Engineer: The target is a 3'-5' exonuclease from Methylobacteriaceae, possibly one domain of it: MSILVAGWDTETTGLQYGDHRFVEIAILTYDLLTEKLVDSYVTKIDPQRSIPADVQRIHGIGPKDVEGCPTWEEVAPEAHKRLEAATFTVAHNGAGFDLPFVNYELRRVRLPELTKPLVDTMLHGRGTTPNGAVPNLRVFCSALGIEYDPALAHRAEYDVDVMMRAFFNARRWGAFRDLPEETALALAA

The starting design is a 65-residue minibinder: MFPDRLFKLAIKSKVFDDSFIDVLVRMYGKFSEEDFINSFINIFDDDVTDDDLETIKELYRKYLK

Predicted starting complex, target first:
Amino acid sequence: MSILVAGWDTETTGLQYGDHRFVEIAILTYDLLTEKLVDSYVTKIDPQRSIPADVQRIHGIGPKDVEGCPTWEEVAPEAHKRLEAATFTVAHNGAGFDLPFVNYELRRVRLPELTKPLVDTMLHGRGTTPNGAVPNLRVFCSALGIEYDPALAHRAEYDVDVMMRAFFNARRWGAFRDLPEETALALAA
Amino acid sequence: MFPDRLFKLAIKSKVFDDSFIDVLVRMYGKFSEEDFINSFINIFDDDVTDDDLETIKELYRKYLK
């Protein structure tokens, strides 16, 4: 019997859900105890709206990259299945950004919201910075002994992979702070 | 990850629409001013100026406290 943990990340057309849509999702599922990857779901998504130029410059995903890709209606069941199959999930800034966004988008296509605890490597990762500020992903990884290669940065699968390698070190070393009780119990499983 | 770069762009350009403020309050609404400032210093990755710091402080004082 395995305990599953899923790391995940999204790219969007902008910050506010309702107006903006997904252009990419990456979900990497690991066995918690062995720390081995057991499933990978990474896809670009046709947002069915324009991608602002400033946003495209930030993540590199333009209209040609999403042409012919599945829509959120097609991706959402696969994302929901994987995130809900995990005992808990891990996302950098997920509590403030990815989780509210994905729950809105799930409701929009008539799927239930996610129910699993979330470890947020930003909010719960304050122990990795000398001043107690929230880390960016590079700082989180570096503090936990994981090299963050800028040439590979902002590739969704790469970002989730390095986040999860850092996550396993943080779990092993007891580095997370301010976890809600339910989340702390799931992490300790 | 993605939202950090949009926040940096907004601070540098001083453009703060309602959707930006809604997300800012959701993400940082429970932060002290010191925690908020230090979090943004990390986002700017050593590219923070005195003008950026003043903008960050004004945002906190106007919308978060």
């Amino acid at each position: 019997m395995s305990i599953l943990v899923a790391g995940w990340d999204t790219e969007t057309t902008g910050l506010q859900y309702g107006d903006h849509r997904f252009v990419e999702i990456a979900i990497l599922t690991y066995d918690l105890l062995t720390e081995k990857l057991v499933d990978s779901y990474v896809t670009k998504i046709d947002p069915q709206r324009s991608i602002p130029a400033d946003v495209q410059r930030i993540h590199g995903i333009g209209p040609k990259d999403v042409e012919g890709c599945p829509t959120w209606e097609e991706v959402a069941p696969e994302a929901h299945k994987r995130l809900e199959a995990a005992t808990f999930t891990v996302a950098h800034n997920g509590a403030g950004f990815d989780l509210p966004f994905v729950n809105y988008e799930l409701r929009r296509v008539r799927l239930p919201e996610l129910t699993k605890p979330l470890v947020d490597t930003m909010l719960h990762g304050r122990g990795t910075t000398p001043n107690g500020a929230v880390p960016n992903l590079r700082v989180f990884c570096s503090a936990l002994g994981i090299e963050y290669d800028p040439a590979l940065a902002h590739r969704a699968e790469y970002d989730v992979d390095v986040m999860m390698r850092a996550f396993f070190n943080a779990r092993r070393w007891g580095a997370f702070r301010d976890l809600p009780e339910e989340t702390a119990l799931a992490l300790a499983a | 990850m993605f939202p950090d770069r949009l926040f940096k762009l907004a601070i540098k350009s001083k453009v703060f629409d309602d959707s930006f403020i809604d997300v800012l309050v959701r993400m940082y609404g429970k932060f002290s001013e010191e925690d908020f400032i230090n979090s943004f210093i990390n986002i700017f990755d050593d590219d923070v100026t005195d003008d950026d710091l003043e903008t960050i402080k004004e945002l906190y004082r106007k919308y978060l406290k």

Where does it sit?

Analyst: The binder's first helix lies against target L15, I58 and F97. Its second runs past target Q16 and G96, and its third meets target R126 and the loop around V134. All structures and outcomes here are computed, not measured.

Engineer: Binder F31, in a loop, rests on target L123 and V134. What is the verdict on F31→L?

Analyst: Neutral; predicted binding is about flat, so the starting design remains the running best. Leucine gives up those contacts and only grazes target R126. Gains elsewhere, such as binder M27 against target N93, may compensate.

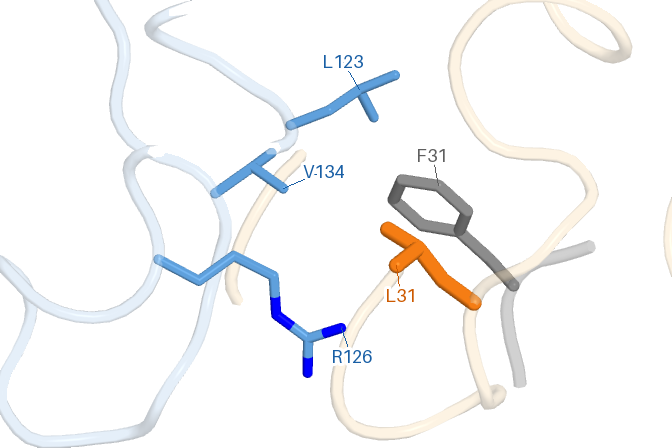
F31→L, with the old side chain gray, the new one orange, and target L123, R126 and V134 blue. Here and below, any dashes link polar atoms that lie close in one sampled model; some don't hold up in repeat predictions, and the text doesn't count them.

Engineer: Binder D4, in the first helix, just brushes target N136. Does D4→E retain, exceed or fall short of the running best's binding?

Analyst: It is predicted to fall far short. The variant cannot be placed on the target with confidence, so contacts do not explain why a slightly longer acid costs so much.

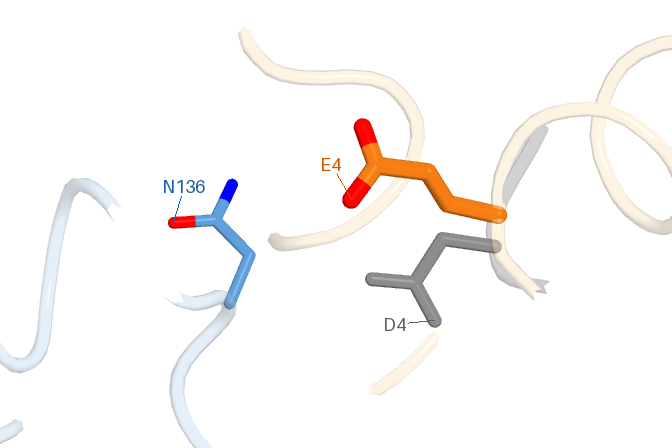
D4→E, laid onto the earlier design's pose, beside target N136.

Engineer: Next door, binder R5 lies against target I58 and H154 and hydrogen-bonds to the I58 backbone. Does R5→I improve binding?

Analyst: No, predicted binding declines sharply, and no reliable pose emerges. An isoleucine side chain cannot donate that hydrogen bond, which may be the problem.

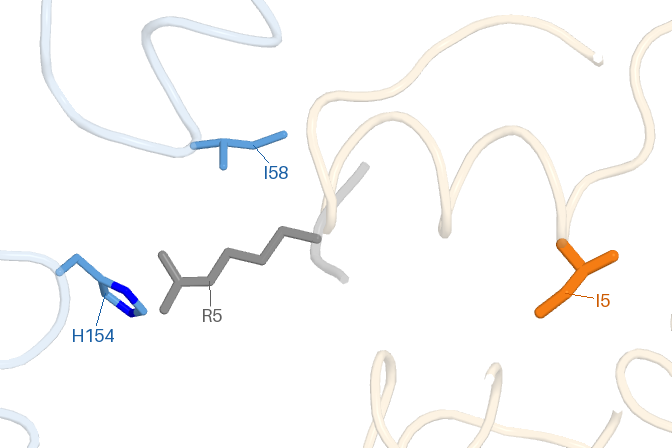
R5→I, laid onto the earlier design's pose, with target I58 and H154.

Engineer: Binder L6, also in the first helix, touches target G14, L15 and I58. How do you judge L6→Y?

Analyst: Favourable; predicted binding goes up greatly, and this becomes the running best. Tyrosine keeps target L15 and I58 but leaves G14, while binder F2 trades target T12 for L15. The broad ring may cover this hydrophobic patch better.

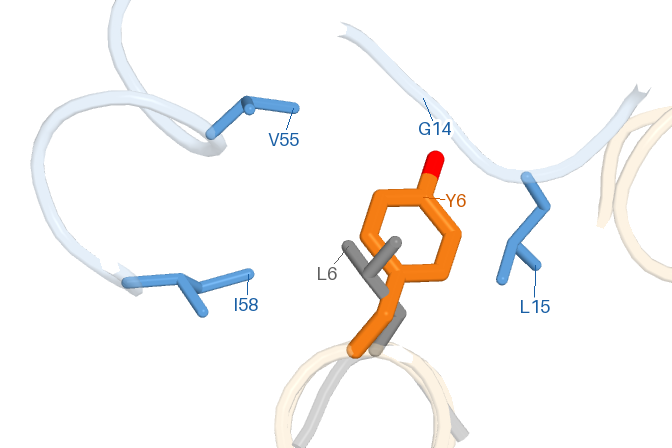
L6→Y among target G14, L15, V55 and I58.

Engineer: With Y6 in place, binder R5 also forms a salt bridge with target E11. Does R5→Y match, beat or trail the running best?

Analyst: It trails far behind in predicted binding. Tyrosine still touches target I58, but the salt bridge, the backbone hydrogen bond and the contact with target H154 disappear. A neutral ring apparently cannot replace arginine's charged tip.

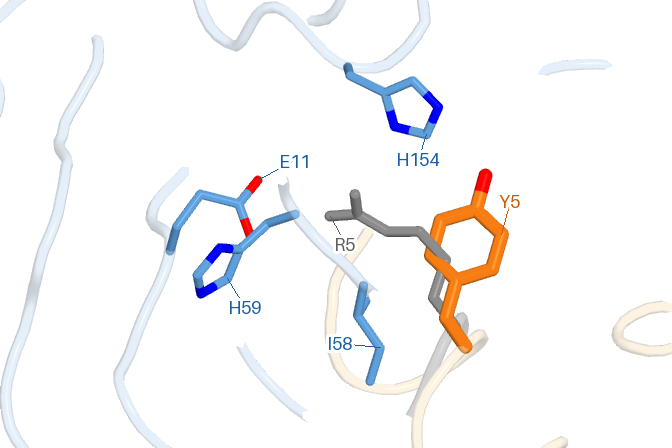
R5→Y with target E11, I58, H59 and H154.

Engineer: Binder S19, in the second helix, sits against target Q16. Is binding better with S19→D?

Analyst: Yes, modelled binding improves, and the change joins Y6 in the running best. Aspartate touches the same target Q16, so the contacts leave the gain unexplained.

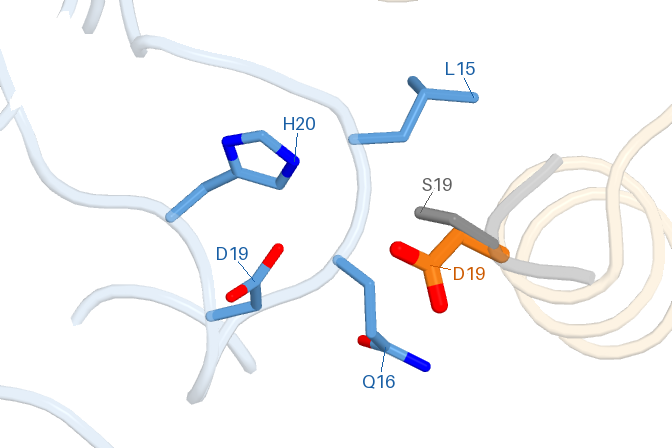
Binder S19→D near target L15, Q16, D19 and H20.

Engineer: Binder R5 still engages target E11, I58 and H154. What is the verdict on R5→Y in this new background?

Analyst: Unfavourable; predicted binding again drops steeply. Tyrosine keeps only the packing against target I58, which suggests that arginine's polar bonds remain important.

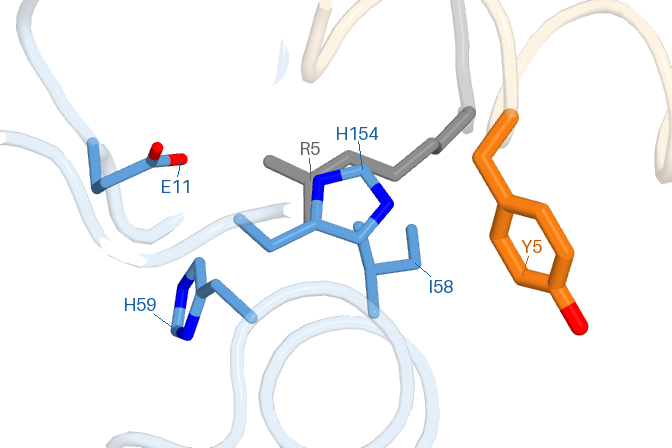
R5→Y beside target E11, I58, H59 and H154.

Engineer: Binder S39, in the third helix, hydrogen-bonds to the backbone of target V134. Does S39→A retain, exceed or fall short of the running best's binding?

Analyst: It roughly retains it in the prediction, and serine stays. Alanine loses the bond and only skims target V134. That bond seems dispensable, perhaps because water can satisfy the backbone instead.

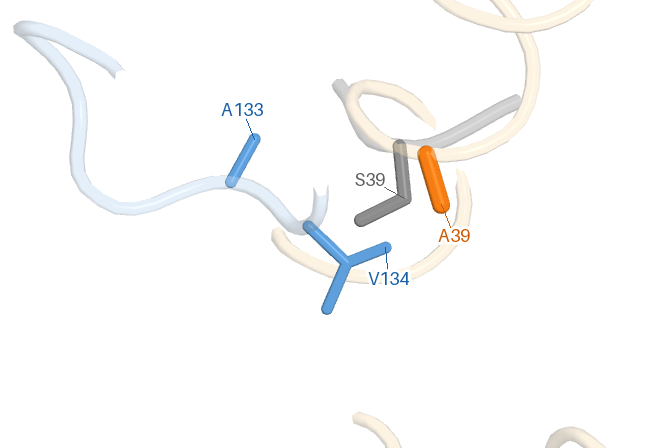
S39→A next to target A133 and V134.

Engineer: Binder D4 now lightly touches target N93 and N136. Does D4→Y improve on the running best?

Analyst: No, computed binding declines heavily. Tyrosine reaches target H92 and M122, and the backbone of binder M1 gains a hydrogen bond to target D9, none of which explains the loss. Since glutamate also fares badly, the position may need a short side chain.

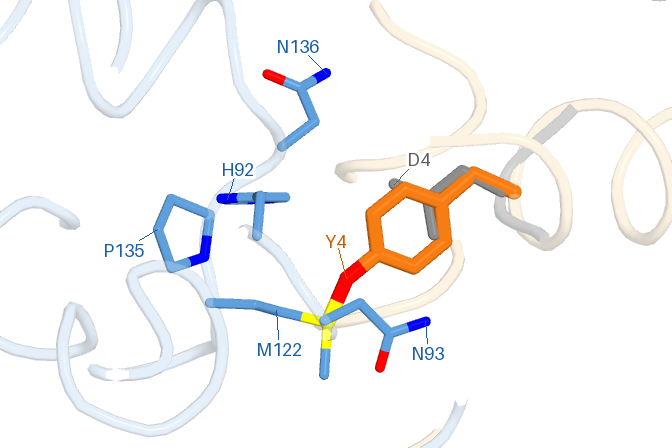
D4→Y with target H92, N93, M122, P135 and N136.

Engineer: Binder V23, in the second helix, leans on target L15 and Q16. How do you rate V23→R?

Analyst: Unfavourable; predicted binding goes far down. Arginine touches target L15 and Y17 and bonds to the backbone of target G96. Meanwhile binder R26 loses its hydrogen bonds to target G96 and Q16, and binder F20 leaves target L15. The long side chain probably displaces its neighbours.

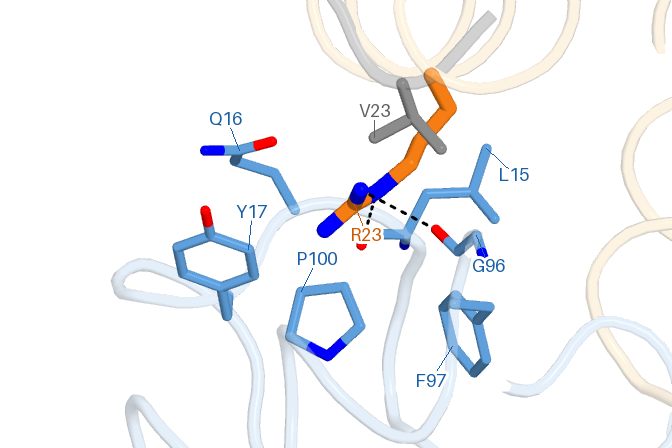
V23→R among target L15, Q16, Y17, G96, F97 and P100.

Engineer: Binder P3, early in the first helix, contacts target F97. Does P3→V match, beat or trail the running best?

Analyst: It beats it in predicted binding and is carried forward with binder Y6 and D19. Valine keeps target F97 and adds L15 and N93. This wider packing plausibly outweighs binder F2 leaving target L15 and binder V23 leaving target Q16.

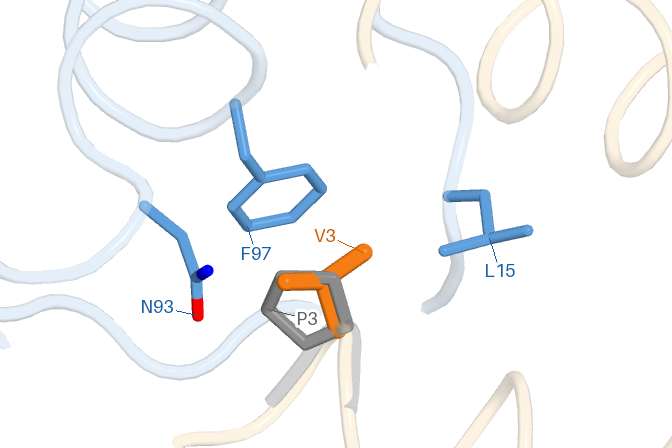
P3→V with target L15, N93 and F97.

Engineer: Binder Y28, in the second helix, rests against target M122. Does Y28→L improve binding?

Analyst: No, predicted binding declines. Leucine has no consistent target contact, although binder M27 picks up target M122. Other contacts rearrange too, and binder R5 loses its salt bridge to target E11. The ring's reach may help keep the binder seated.

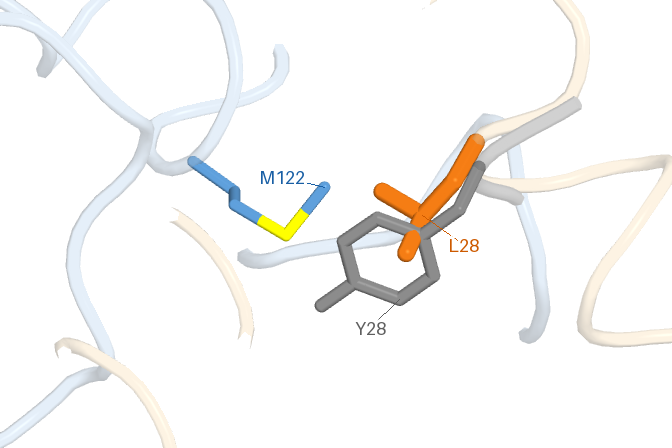
Y28→L beside target M122.

Engineer: In the running best, binder R5 bonds to target E11 and the I58 backbone, and lies along I58 and H154. What is the verdict on R5→L?

Analyst: Unfavourable; expected binding falls a long way. Leucine preserves the packing with target I58 and H154 but makes neither polar bond. Together with isoleucine and tyrosine, this points to a need for arginine's charge and hydrogen bonding.

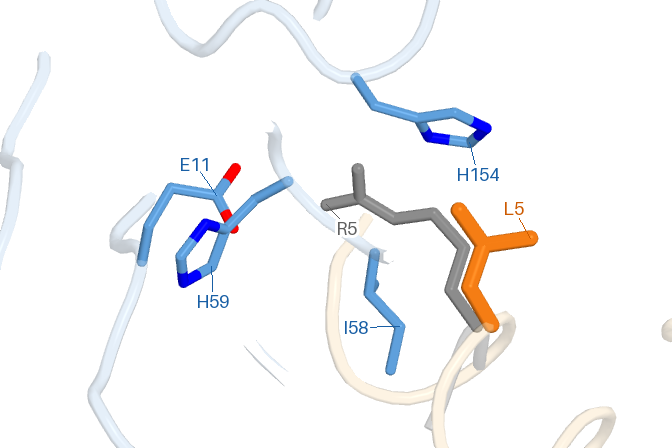
R5→L with target E11, I58, H59 and H154.

Engineer: Binder M27, in the second helix, lies on target N93 and G96. Does M27→T retain, exceed or fall short of the running best's binding?

Analyst: It falls far short in the prediction. Threonine makes only glancing contact with target N93, G96, M122 and L123, and binder R26 loses its bond to target Q16. A short, branched side chain probably cannot fill the space that flexible methionine does.

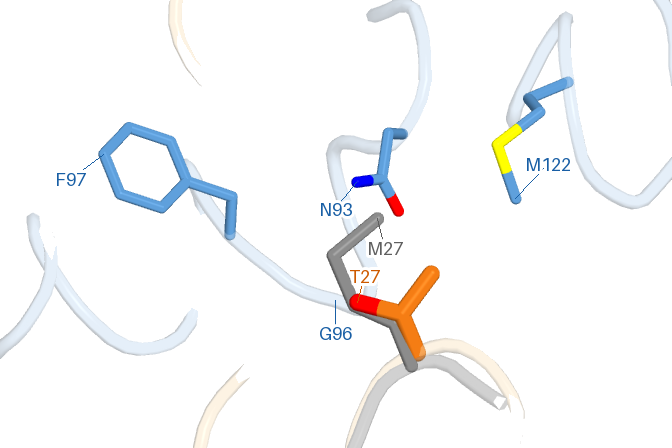
M27→T near target N93, G96, F97 and M122.

Engineer: Binder V23 now touches just target L15. Is binding better with V23→T?

Analyst: No, modelled binding declines. Threonine still meets target L15, but binder F20 loses that residue and binder R26 loses its bond to target Q16, as with arginine. Threonine is close to valine in shape, so its polarity is the likely cost.

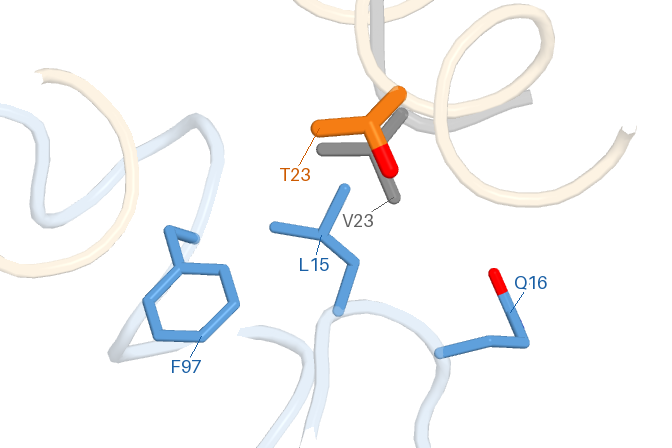
V23→T with target L15, Q16 and F97.

Engineer: Binder F2, in the first helix, nestles among target G14, V55, I58, H59 and F97. How do you judge F2→D?

Analyst: Unfavourable; predicted binding goes down sharply. Aspartate abandons those contacts for a hydrogen bond to target H154, the pose shifts, and binder M1 rearranges toward target T10 and F97. A small charged group is presumably a poor fit for this largely hydrophobic pocket.

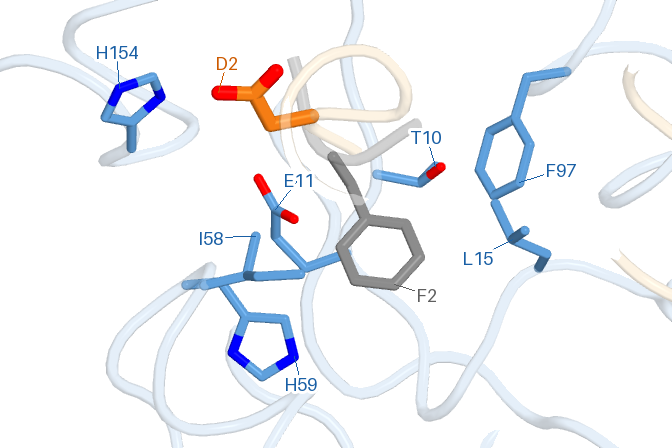
F2→D with target T10, E11, L15, I58, H59, F97 and H154.

Engineer: Which design is best overall?

Analyst: The one carrying L6→Y, S19→D and P3→V. Its interface is modelled with confidence, and it is predicted to bind far better than the start.

Its sequence is: MFVDRYFKLAIKSKVFDDDFIDVLVRMYGKFSEEDFINSFINIFDDDVTDDDLETIKELYRKYLK

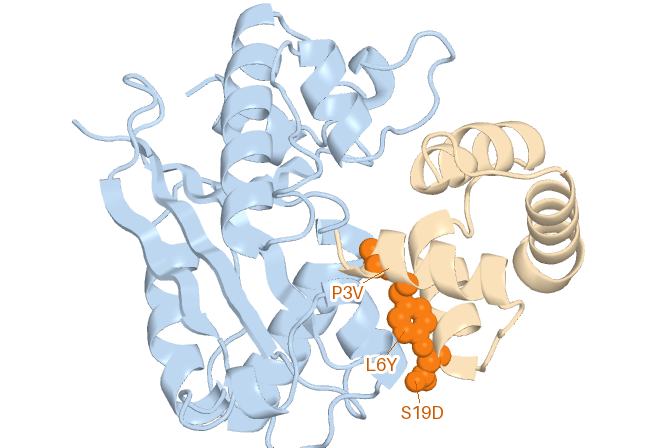
The final complex, with the target pale blue, the binder pale orange, and side chains that differ from the start as orange spheres.

Engineer: What does this target want from a binder?

Analyst: The predictions favour a first helix that covers target L15, I58 and F97 with nonpolar surface: phenylalanine at binder position 2, valine at 3 and tyrosine at 6. Beside these, they favour arginine at 5, reaching target E11 and the I58 backbone, and the short aspartate at 4.

In the binder's second helix, they favour compact, nonpolar V23 against target L15, long M27 against target N93 and G96, and aromatic Y28 against target M122. Aspartate is preferred to serine at binder position 19 for no evident reason, despite lying near the like-charged target D19. Binder positions 31 and 39 tolerate the smaller residues tried.

The predictions argue against putting an acid at binder position 2, enlarging 4, removing the charge at 5, making 23 polar or charged, and shortening 27 or 28.